Biochemist: The target is the PTS system sucrose-specific IIC component from Erwiniaceae, possibly just one domain of it: MEHQRLATAVLAALGGADNLATLRYCASRVRIRLHDSAQLDRQLIEQQPSVRALLEVTVAPQLTELQLVMGPGQARPLYQALVELVGKK

The starting antibody Fv, with heavy chain (HC) and light chain (LC) each numbered sequentially, is: VH: QVQLQQPGAELVKPGASVKLSCKASGYISPFDFMHWVKQRPGRGLEWIGRIFPYLGEAAYNEKFKSKATLTVDKPSSTAYMALSSLTSADSAVYYCARVIISRGNKDIYWGQGTTLTVSS VL: QAVVTQESALTTSPGETVTLTCRSSTGAVTTGHNTNWVQEKPDHLFTGLIGGTSNRLPGVPARFSGSLIGDKAALTITGGQTEDEAIYFCALIYNGALVFGGGTKLTVL

Predicted structure:
């Protein structure tokens, strides 16, 4: 429930499921690539207490990845909730 | 089919506060955003801010952070904008606008606007 | 930071095709900006025409179409009519905000 509400807000802030190019996670981060970064509402994500930071990381020339820094054990539940929301397409 | 209902006019005195309403009808998605826009003659359209109704969380144009407060009442599907410490510069038409995500697009549906007159 | 620019005025005639443009100071307008077009008639009557760059909104006449042309968003009125005389605003959705052009006054003679 808490992760579902967070995932809904994150997905809305990203411009919806159709704007997601890739979705991955690691121990402390949910890693997102967008088709078009112009759709991002940064403040909506940064306002979420569970998101410790929103980083833009250059992972290749002209390729920027969004990384949501999560608390201990919180990256995987958010990732799973996002996968579930996107899979309902 | 999305409709937004706003009062046509409000008359208030300088120094007072006012709470403008915007009632939404039709289907409401948890992905929708409600925006507020100010229009003065010859000044074009100014974005005031937006609220994410699903969580009740708002973001503001810096120019309006000390002037406007955005809220929602989910049971009545009504968004509100409170304007404080009114002056004649606040006399304007105020629109609510609902941004809907549909099949990867963002579409804006407009209220009819409320004409606010701040006069002694 | 972004400035959105539109023609201040355009003149057309009934039956003619006219194209209004919407440019961003930050670079090319893409589908990610979800350009919307709104028509304003007296007294402050707003009617949404186009959403998501090219999505004609319900009830909007087929003569209105939206597109990207080069680096700009465009509203094309094919076979314009006298009732199309109005002010047209474009709006970009950028970083969660709406960014408006100054509006184009379309005169139909």
């Amino acid at each position: 429930m808490e992760h579902q509400r967070l995932a809904t807000a994150v997905l809305a802030a990203l411009g919806g499921a159709d704007n997601l190019a890739t979705l991955r996670y690691c121990a402390s981060r949910v890693r997102i690539r967008l088709h078009d970064s112009a759709q991002l509402d940064r403040q909506l994500i940064e306002q979420q207490p569970s998101v410790r930071a929103l980083l833009e990381v250059t992972v290749a020339p002209q390729l920027t990845e969004l990384q949501l820094v999560m608390g201990p054990g919180q990256a995987r539940p958010l990732y799973q909730a996002l996968v579930e929301l996107v899979g309902k397409k | 089919q999305v409709q937004l209902q706003q009062p046509g006019a409000e008359l208030v005195k300088p120094g007072a506060s006012v709470k403008l309403s915007c009632k939404a009808s039709g289907y409401i998605s948890p992905f929708d955003f409600m925006h507020w826009v100010k229009q003065r003659p010859g000044r074009g359209l100014e974005w005031i801010g937006r609220i994410f109704p699903y969580l009740g969380e708002a973001a503001y144009n810096e120019k309006f952070k000390s002037k406007a407060t955005l809220t929602v009442d989910k049971p009545s599907s009504t968004a509100y904008m409170a304007l404080s410490s009114l002056t004649s510069a606040d006399s304007a038409v105020y629109y609510c606008a609902r941004v809907i995500i549909s099949r990867g697009n963002k579409d804006i549906y407009w209220g009819q606007g409320t004409t606010l007159t701040v006069s002694s | 930071q972004a400035v959105v620019t539109q023609e201040s005025a355009l003149t057309t005639s009934p039956g003619e095709t006219v194209t209004l443009t919407c440019r961003s100071s930050t670079g090319a307008v893409t589908t990610g900006h979800n350009t919307n077009w709104v028509q304003e008639k007296p007294d402050h009557l707003f009617t949404g025409l186009i959403g998501g760059t090219s999505n004609r909104l319900p009830g909007v006449p087929a003569r209105f179409s939206g597109s990207l042309i080069g680096d700009k968003a465009a509203l094309t009125i094919t076979g314009g009519q006298t009732e199309d005389e109005a002010i047209y605003f474009c709006a970009l959705i950028y970083n969660g905000a709406l960014v408006f052009g100054g509006g184009t006054k379309l005169t139909v003679l």

Structural biologist: All structures and binding effects here are computed, not measured, and could be mistaken.

Biochemist: HC F31 in CDR-H1 packs on the target's helical T8, L11 and A12, and the HC G104 backbone in CDR-H3 hydrogen-bonds to target D18. Does HC F31N with HC G104A reduce affinity?

Structural biologist: Yes, predicted affinity falls sharply. N31 only grazes A12, and the A104 backbone bonds to target Q39 instead. A small polar amide probably covers that nonpolar patch poorly, though either change could be responsible.

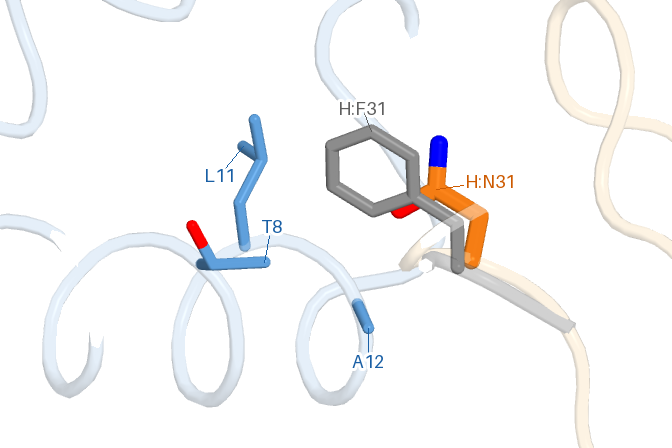
HC F31N beside target T8, L11 and A12, with the old side chain gray, the new one orange and target residues blue. Here and below, any dashes link polar atoms that lie close in one sampled model; a bond that most other predictions lack is treated as absent in the text.

Biochemist: HC R50 forms a salt bridge with target D41, and HC K106 hydrogen-bonds to the backbone of target Q39. What is the expected outcome of HC R50D with HC K106I?

Structural biologist: Probably much diminished binding, and no reliable pose emerges. Aspartate would put negative charge opposite D41, while isoleucine cannot donate lysine's side-chain hydrogen bond.

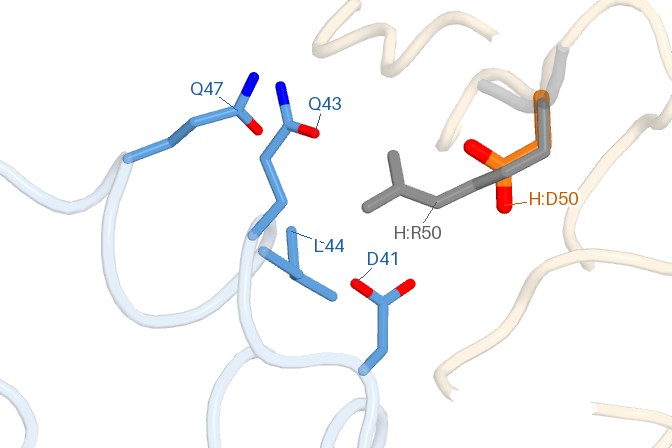
HC R50D laid onto the earlier design's pose, near target D41, Q43, L44 and Q47.

Biochemist: Consider HC Y54T with LC G32S. Y54 lies against target R5 and T8, and the G32 backbone bonds to target D36. Does this raise, lower or preserve binding?

Structural biologist: It lowers predicted binding greatly, leaving the placement uncertain. Threonine may be too short to replace the ring, and serine may strain a loop that relies on glycine's flexibility.

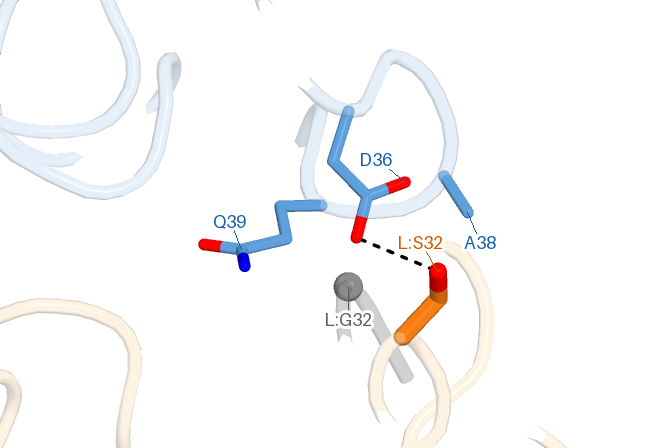
LC G32S with target D36, A38 and Q39.

Biochemist: HC F31 covers target T8, L11 and A12, and LC N95 hydrogen-bonds to the target's R42 backbone. Is HC F31Y with LC N95S an improvement?

Structural biologist: No, predicted binding is neither better nor worse. Y31 keeps the same packing, suggesting room for a hydroxyl, and S95 bonds backbone to backbone with target A38. The starting design remains the current lead.

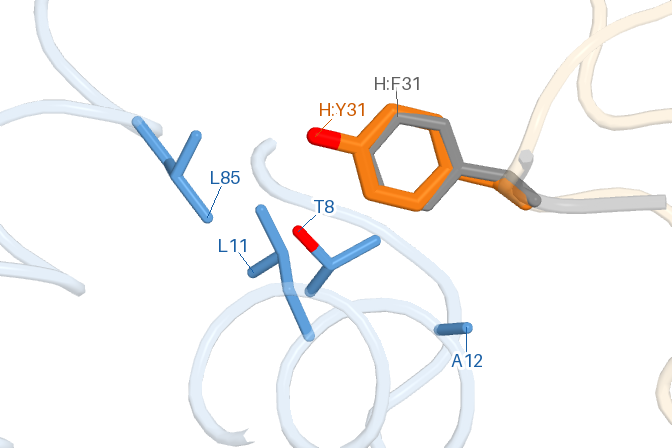
HC F31Y with target T8, L11, A12 and L85.

Biochemist: HC I28 has no steady contact, and LC T30 hydrogen-bonds to target D36. After HC I28T and LC T30H, does the antibody bind more or less avidly?

Structural biologist: More avidly, the prediction says, so this becomes the current lead. Yet T28 makes no steady contact either, H30 only brushes D36, and HC A59 stops packing on target Q43. The contacts don't explain the gain.

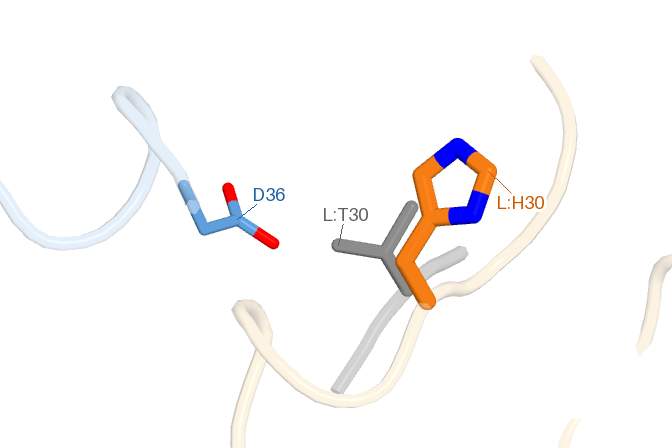
LC T30H beside target D36.

Biochemist: HC I101 rests on target G15, while LC N95 in CDR-L3 now bonds to the backbones of target A38 and R42. Is HC I101L with LC N95L predicted to strengthen or weaken binding?

Structural biologist: It is predicted to strengthen it, and both changes carry forward. L101 only skims target G15 and G16. L95 gives up the R42 bond but keeps the backbone bond to A38 and packs against it. That nonpolar contact may help, though the pairing prevents assigning credit.

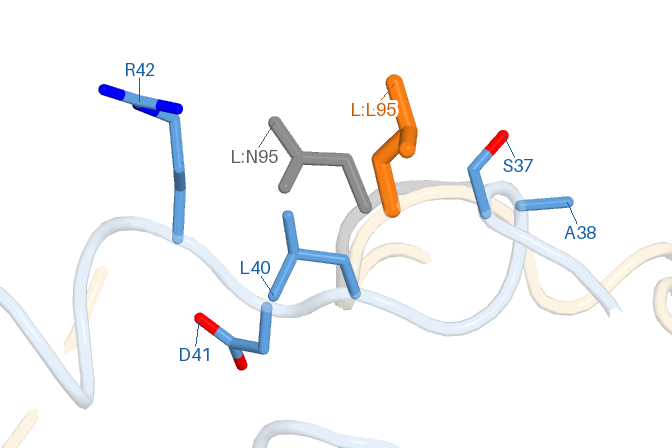
LC N95L with target S37, A38, L40, D41 and R42.

Biochemist: In the current lead, HC E57 packs on target L44 and Q47, and LC H30 now hydrogen-bonds to target D36. Does HC E57Y with the reversion LC H30T reduce affinity?

Structural biologist: No, it raises predicted affinity, making this the current lead. T30 also bonds to D36, and Y57 spreads over L44, Q47 and Q48. HC F52 gains contact with target T8, and HC L55 with target R5. A broad ring plausibly suits this uncharged surface better than a carboxylate.

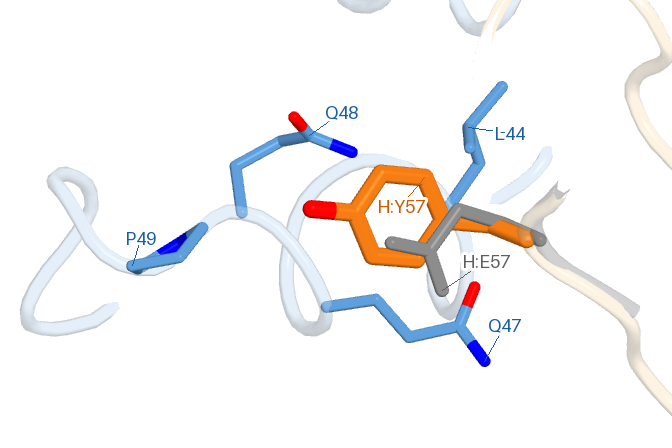
HC E57Y with target L44, Q47, Q48 and P49.

Biochemist: HC P30 touches target T8, and HC F52 in CDR-H2 spans target T8, A9, A12 and L44. What is the expected outcome of HC P30H with HC F52I?

Structural biologist: Probably far weaker binding. H30 still meets T8, but I52 holds only L44. Despite some new hydrogen bonds nearby, HC F31, F33 and Y54 all lose some packing. I infer that the F52 ring bridges two target helices in a way isoleucine cannot.

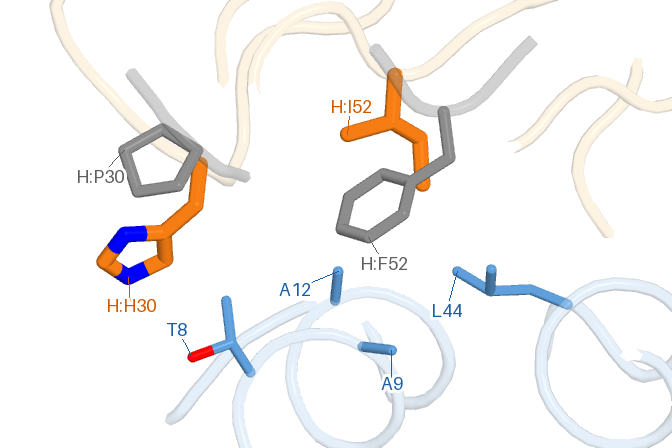
HC F52I and HC P30H with target T8, A9, A12 and L44.

Biochemist: Consider HC Y54W with LC T30Y. Y54 packs on target R5 and T8, and T30 bonds to target D36. Is binding raised, lowered or preserved?

Structural biologist: Lowered, in the model. W54 scarcely reaches R5 and T8, and Y30 leans on D36 without the hydrogen bond. Either larger ring may fit poorly.

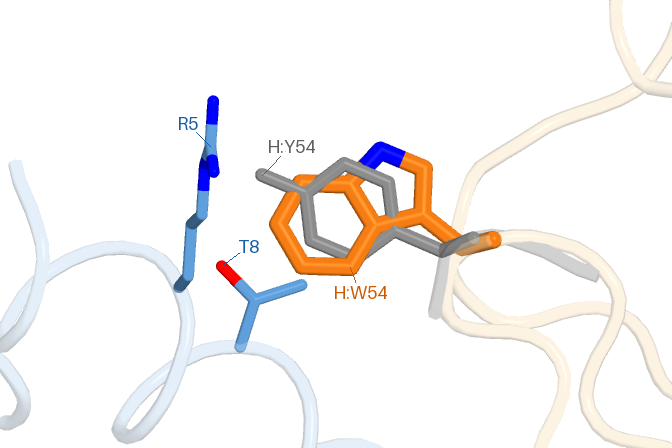
HC Y54W with target R5 and T8.

Biochemist: Now HC Y54W comes with HC G104Q, at the glycine whose backbone bonds to target D18. Is this mutant an improvement?

Structural biologist: No, a predicted regression. Q104 packs on D18 without that bond, and W54 again makes scant contact with target R5 and T8. The repeat suggests tryptophan sits badly here, although it is never tested alone.

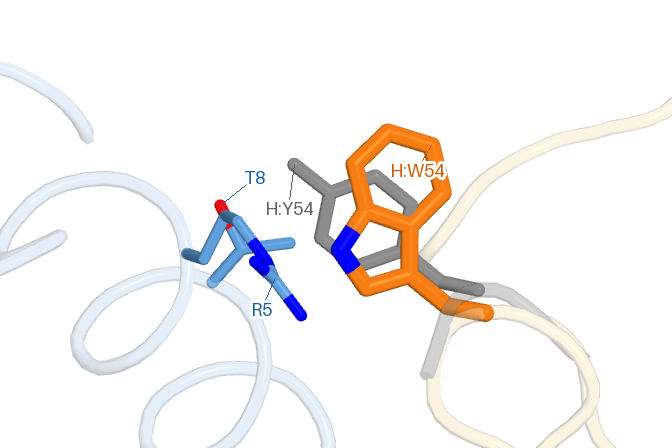
HC Y54W in this mutant, beside target R5 and T8.

Biochemist: HC F31 contacts target T8, L11 and A12, and HC Y57 contacts target L44, Q47 and Q48. After HC F31L and HC Y57F, is binding more or less avid?

Structural biologist: Apparently neither; predicted binding looks unchanged, and the current lead stays. F57 keeps the same partners, so the hydroxyl seems dispensable. L31 packs only on A12, hinting that nonpolar character matters more there than full coverage.

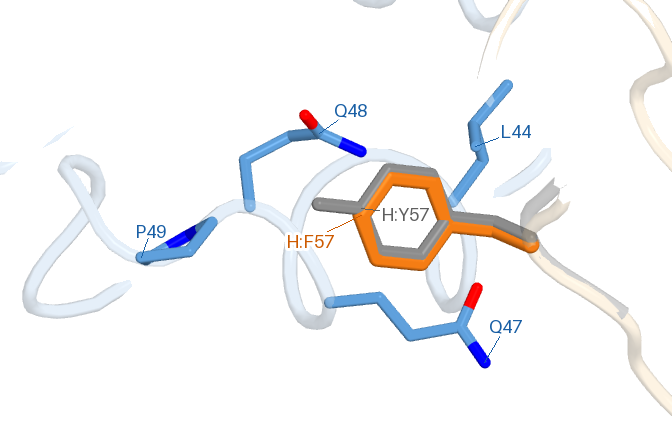
HC Y57F with target L44, Q47, Q48 and P49.

Biochemist: HC F52 reaches from target T8, A9 and A12 to L44, while HC L101 skims target G15 and G16. Is HC F52G with HC L101T predicted to strengthen or weaken binding?

Structural biologist: To weaken it severely, with no dependable pose. L101 has little contact to lose, so I suspect the hole left by removing the F52 ring.

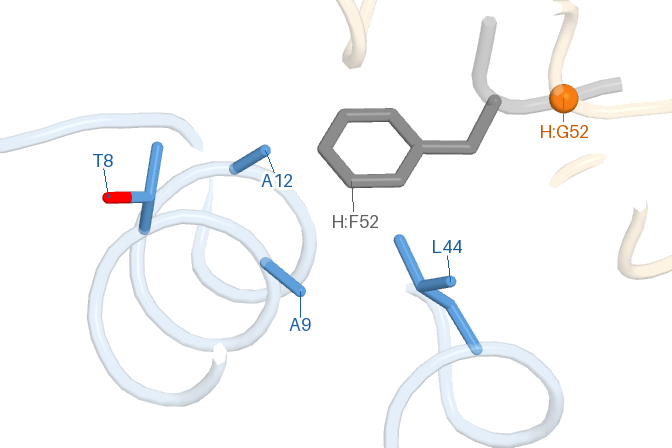
HC F52G with target T8, A9, A12 and L44.

Biochemist: LC G32 now lightly touches target D36, A38 and Q39, and LC G96 grazes target L40 and D41. Does LC G32S with LC G96Y reduce affinity?

Structural biologist: Yes, predicted affinity drops steeply. S32 bonds to D36 and Y96 packs on D41, but LC T30 loses its D36 bond and LC Y94 its packing on A38. The added side chains may displace their neighbors. Both mutants containing G32S fare badly, each with another change present.

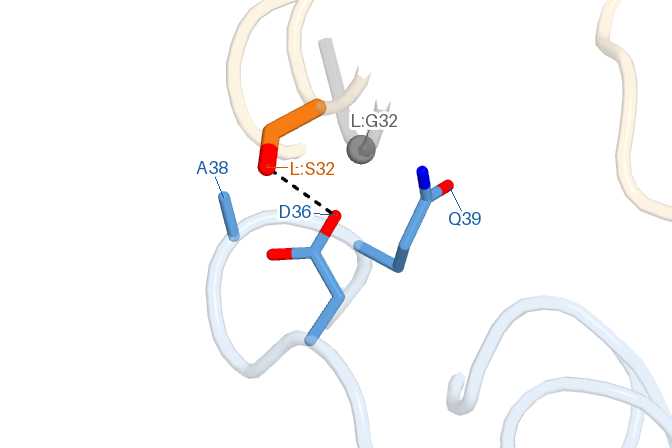
LC G32S in this mutant, near target D36, A38 and Q39.

Biochemist: HC F31 lies on target T8, L11 and A12, and HC F33 on target A12 and L44. What is the expected outcome of HC F31E with HC F33P?

Structural biologist: Probably a large loss of binding, with no trustworthy pose. Two rings leave a mostly nonpolar surface. Glutamate would be costly to bury there, and proline may distort the backbone.

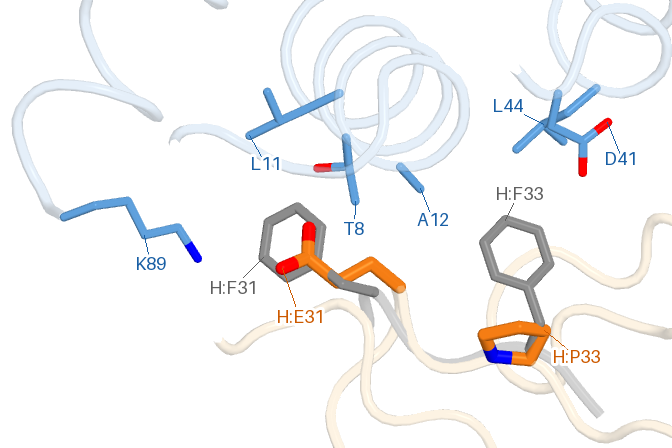
HC F31E and HC F33P with target T8, L11, A12, D41, L44 and K89.

Biochemist: Consider HC F31M with HC Y54F, replacing the rings on target T8, L11 and A12 and on target R5 and T8, respectively. Does that raise, lower or preserve binding?

Structural biologist: It preserves predicted binding, so the current lead stands. M31 packs on L11 and A12, and F54 retains R5 and T8, although HC K74 comes near the like-charged R5. Position 31 seems to accept varied hydrophobic side chains, and 54 seems not to need its hydroxyl.

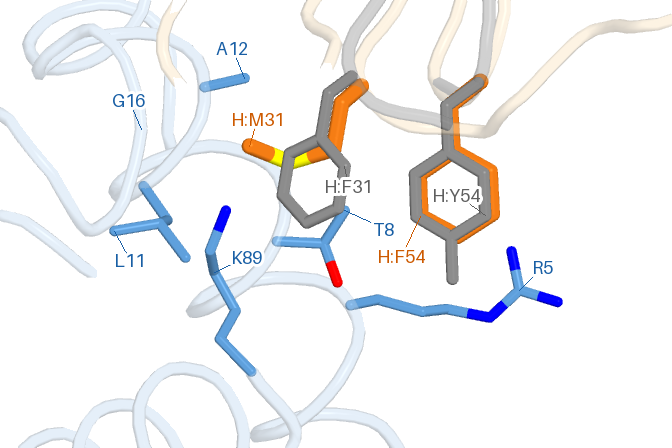
HC F31M and HC Y54F with target R5, T8, L11, A12, G16 and K89.

Biochemist: HC A59 is in slight contact with target Q43, and the HC G104 backbone bonds to target D18. Is HC A59L with HC G104K an improvement?

Structural biologist: No, a large predicted regression. L59 packs on Q43, but K104 hardly meets D18 and forms no salt bridge. Alanine, glutamine and lysine all lose the backbone bond to D18, so it may require a conformation that favors glycine.

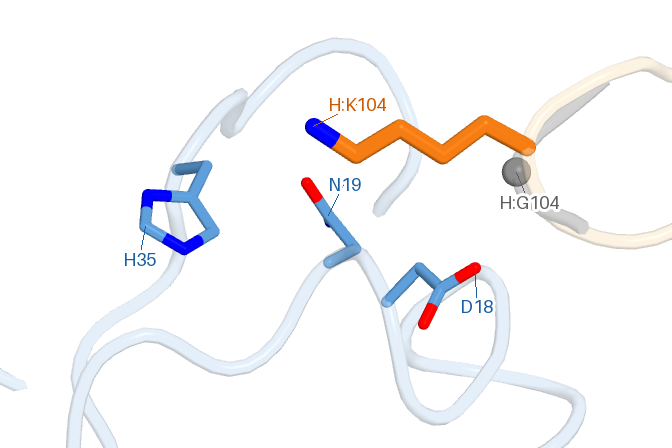
HC G104K with target D18, N19 and H35.

Biochemist: HC R103 just brushes target D18, and LC Y94 packs on target A38. After HC R103Y and LC Y94F, is binding more or less avid?

Structural biologist: Neither, as modelled, and nothing carries forward. Y103 stays peripheral, and F94 keeps the A38 contact, probably because the ring supplies it. HC F52 loses contact with target T8, as in several weaker mutants, so that loss alone seems tolerable.

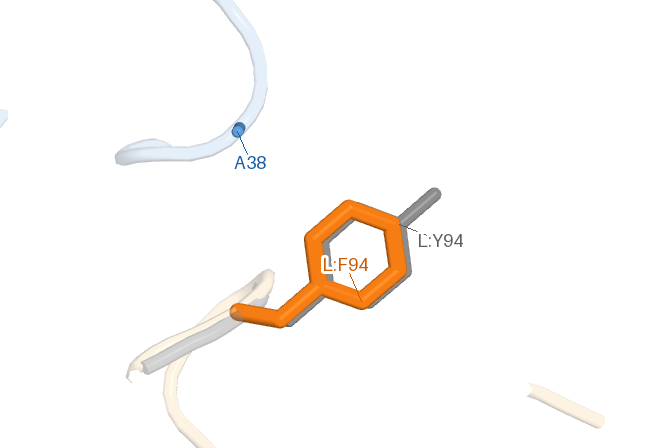
LC Y94F beside target A38.

Biochemist: LC N34 grazes target Q39, and LC Y94 rests on target A38. Is LC N34R with LC Y94D predicted to strengthen or weaken binding?

Structural biologist: To weaken it. R34 gains no firmer hold on Q39, and D94 largely loses A38. A short, charged side chain is probably a poor partner for alanine's methyl group.

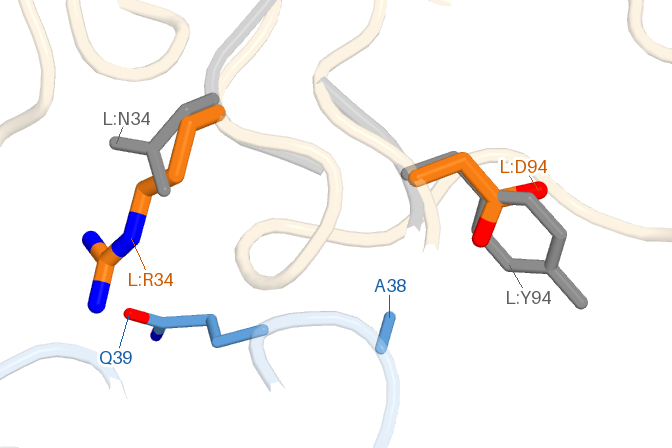
LC N34R and LC Y94D with target A38 and Q39.

Biochemist: Which design is best overall?

Structural biologist: The one carrying HC I28T, E57Y and I101L with LC N95L, and threonine restored at LC 30. Its predicted binding is far better than the start's, with a confidently modelled interface: VH: QVQLQQPGAELVKPGASVKLSCKASGYTSPFDFMHWVKQRPGRGLEWIGRIFPYLGYAAYNEKFKSKATLTVDKPSSTAYMALSSLTSADSAVYYCARVILSRGNKDIYWGQGTTLTVSS VL: QAVVTQESALTTSPGETVTLTCRSSTGAVTTGHNTNWVQEKPDHLFTGLIGGTSNRLPGVPARFSGSLIGDKAALTITGGQTEDEAIYFCALIYLGALVFGGGTKLTVL

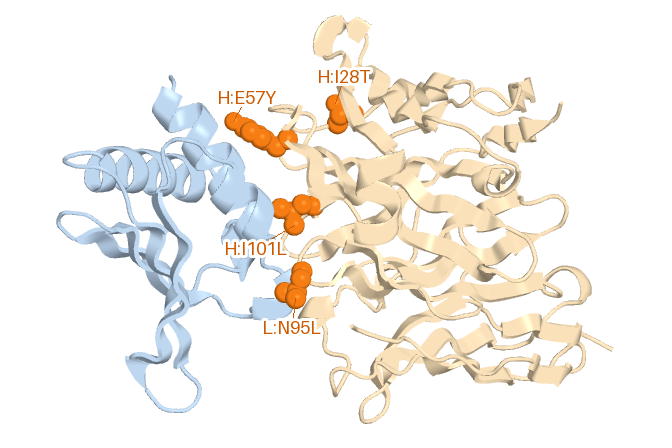
The whole final complex, with the target pale blue, the binder pale orange and side chains that differ from the start as orange spheres.

Biochemist: What does this target want from a binder?

Structural biologist: The predictions favor hydrophobic coverage of the target helices bearing T8, A12 and L44. That means phenylalanine at HC 33 and 52, a sizeable hydrophobic side chain at HC 31, and tyrosine or phenylalanine at HC 54 and 57. Target A38 is best served by a ring at LC 94 and leucine at LC 95.

Around that packing, they favor keeping HC R50 opposite target D41, LC T30 bonded to target D36, and glycine at HC 104 for the backbone bond to target D18.

Since changes come in pairs, individual blame is inferred. Still, the predictions argue against small polar or acidic replacements for the contacting rings, a smaller residue at HC 52, tryptophan at HC 54, negative charge facing target D41, and adding side chains at HC G104, LC G32 or LC G96.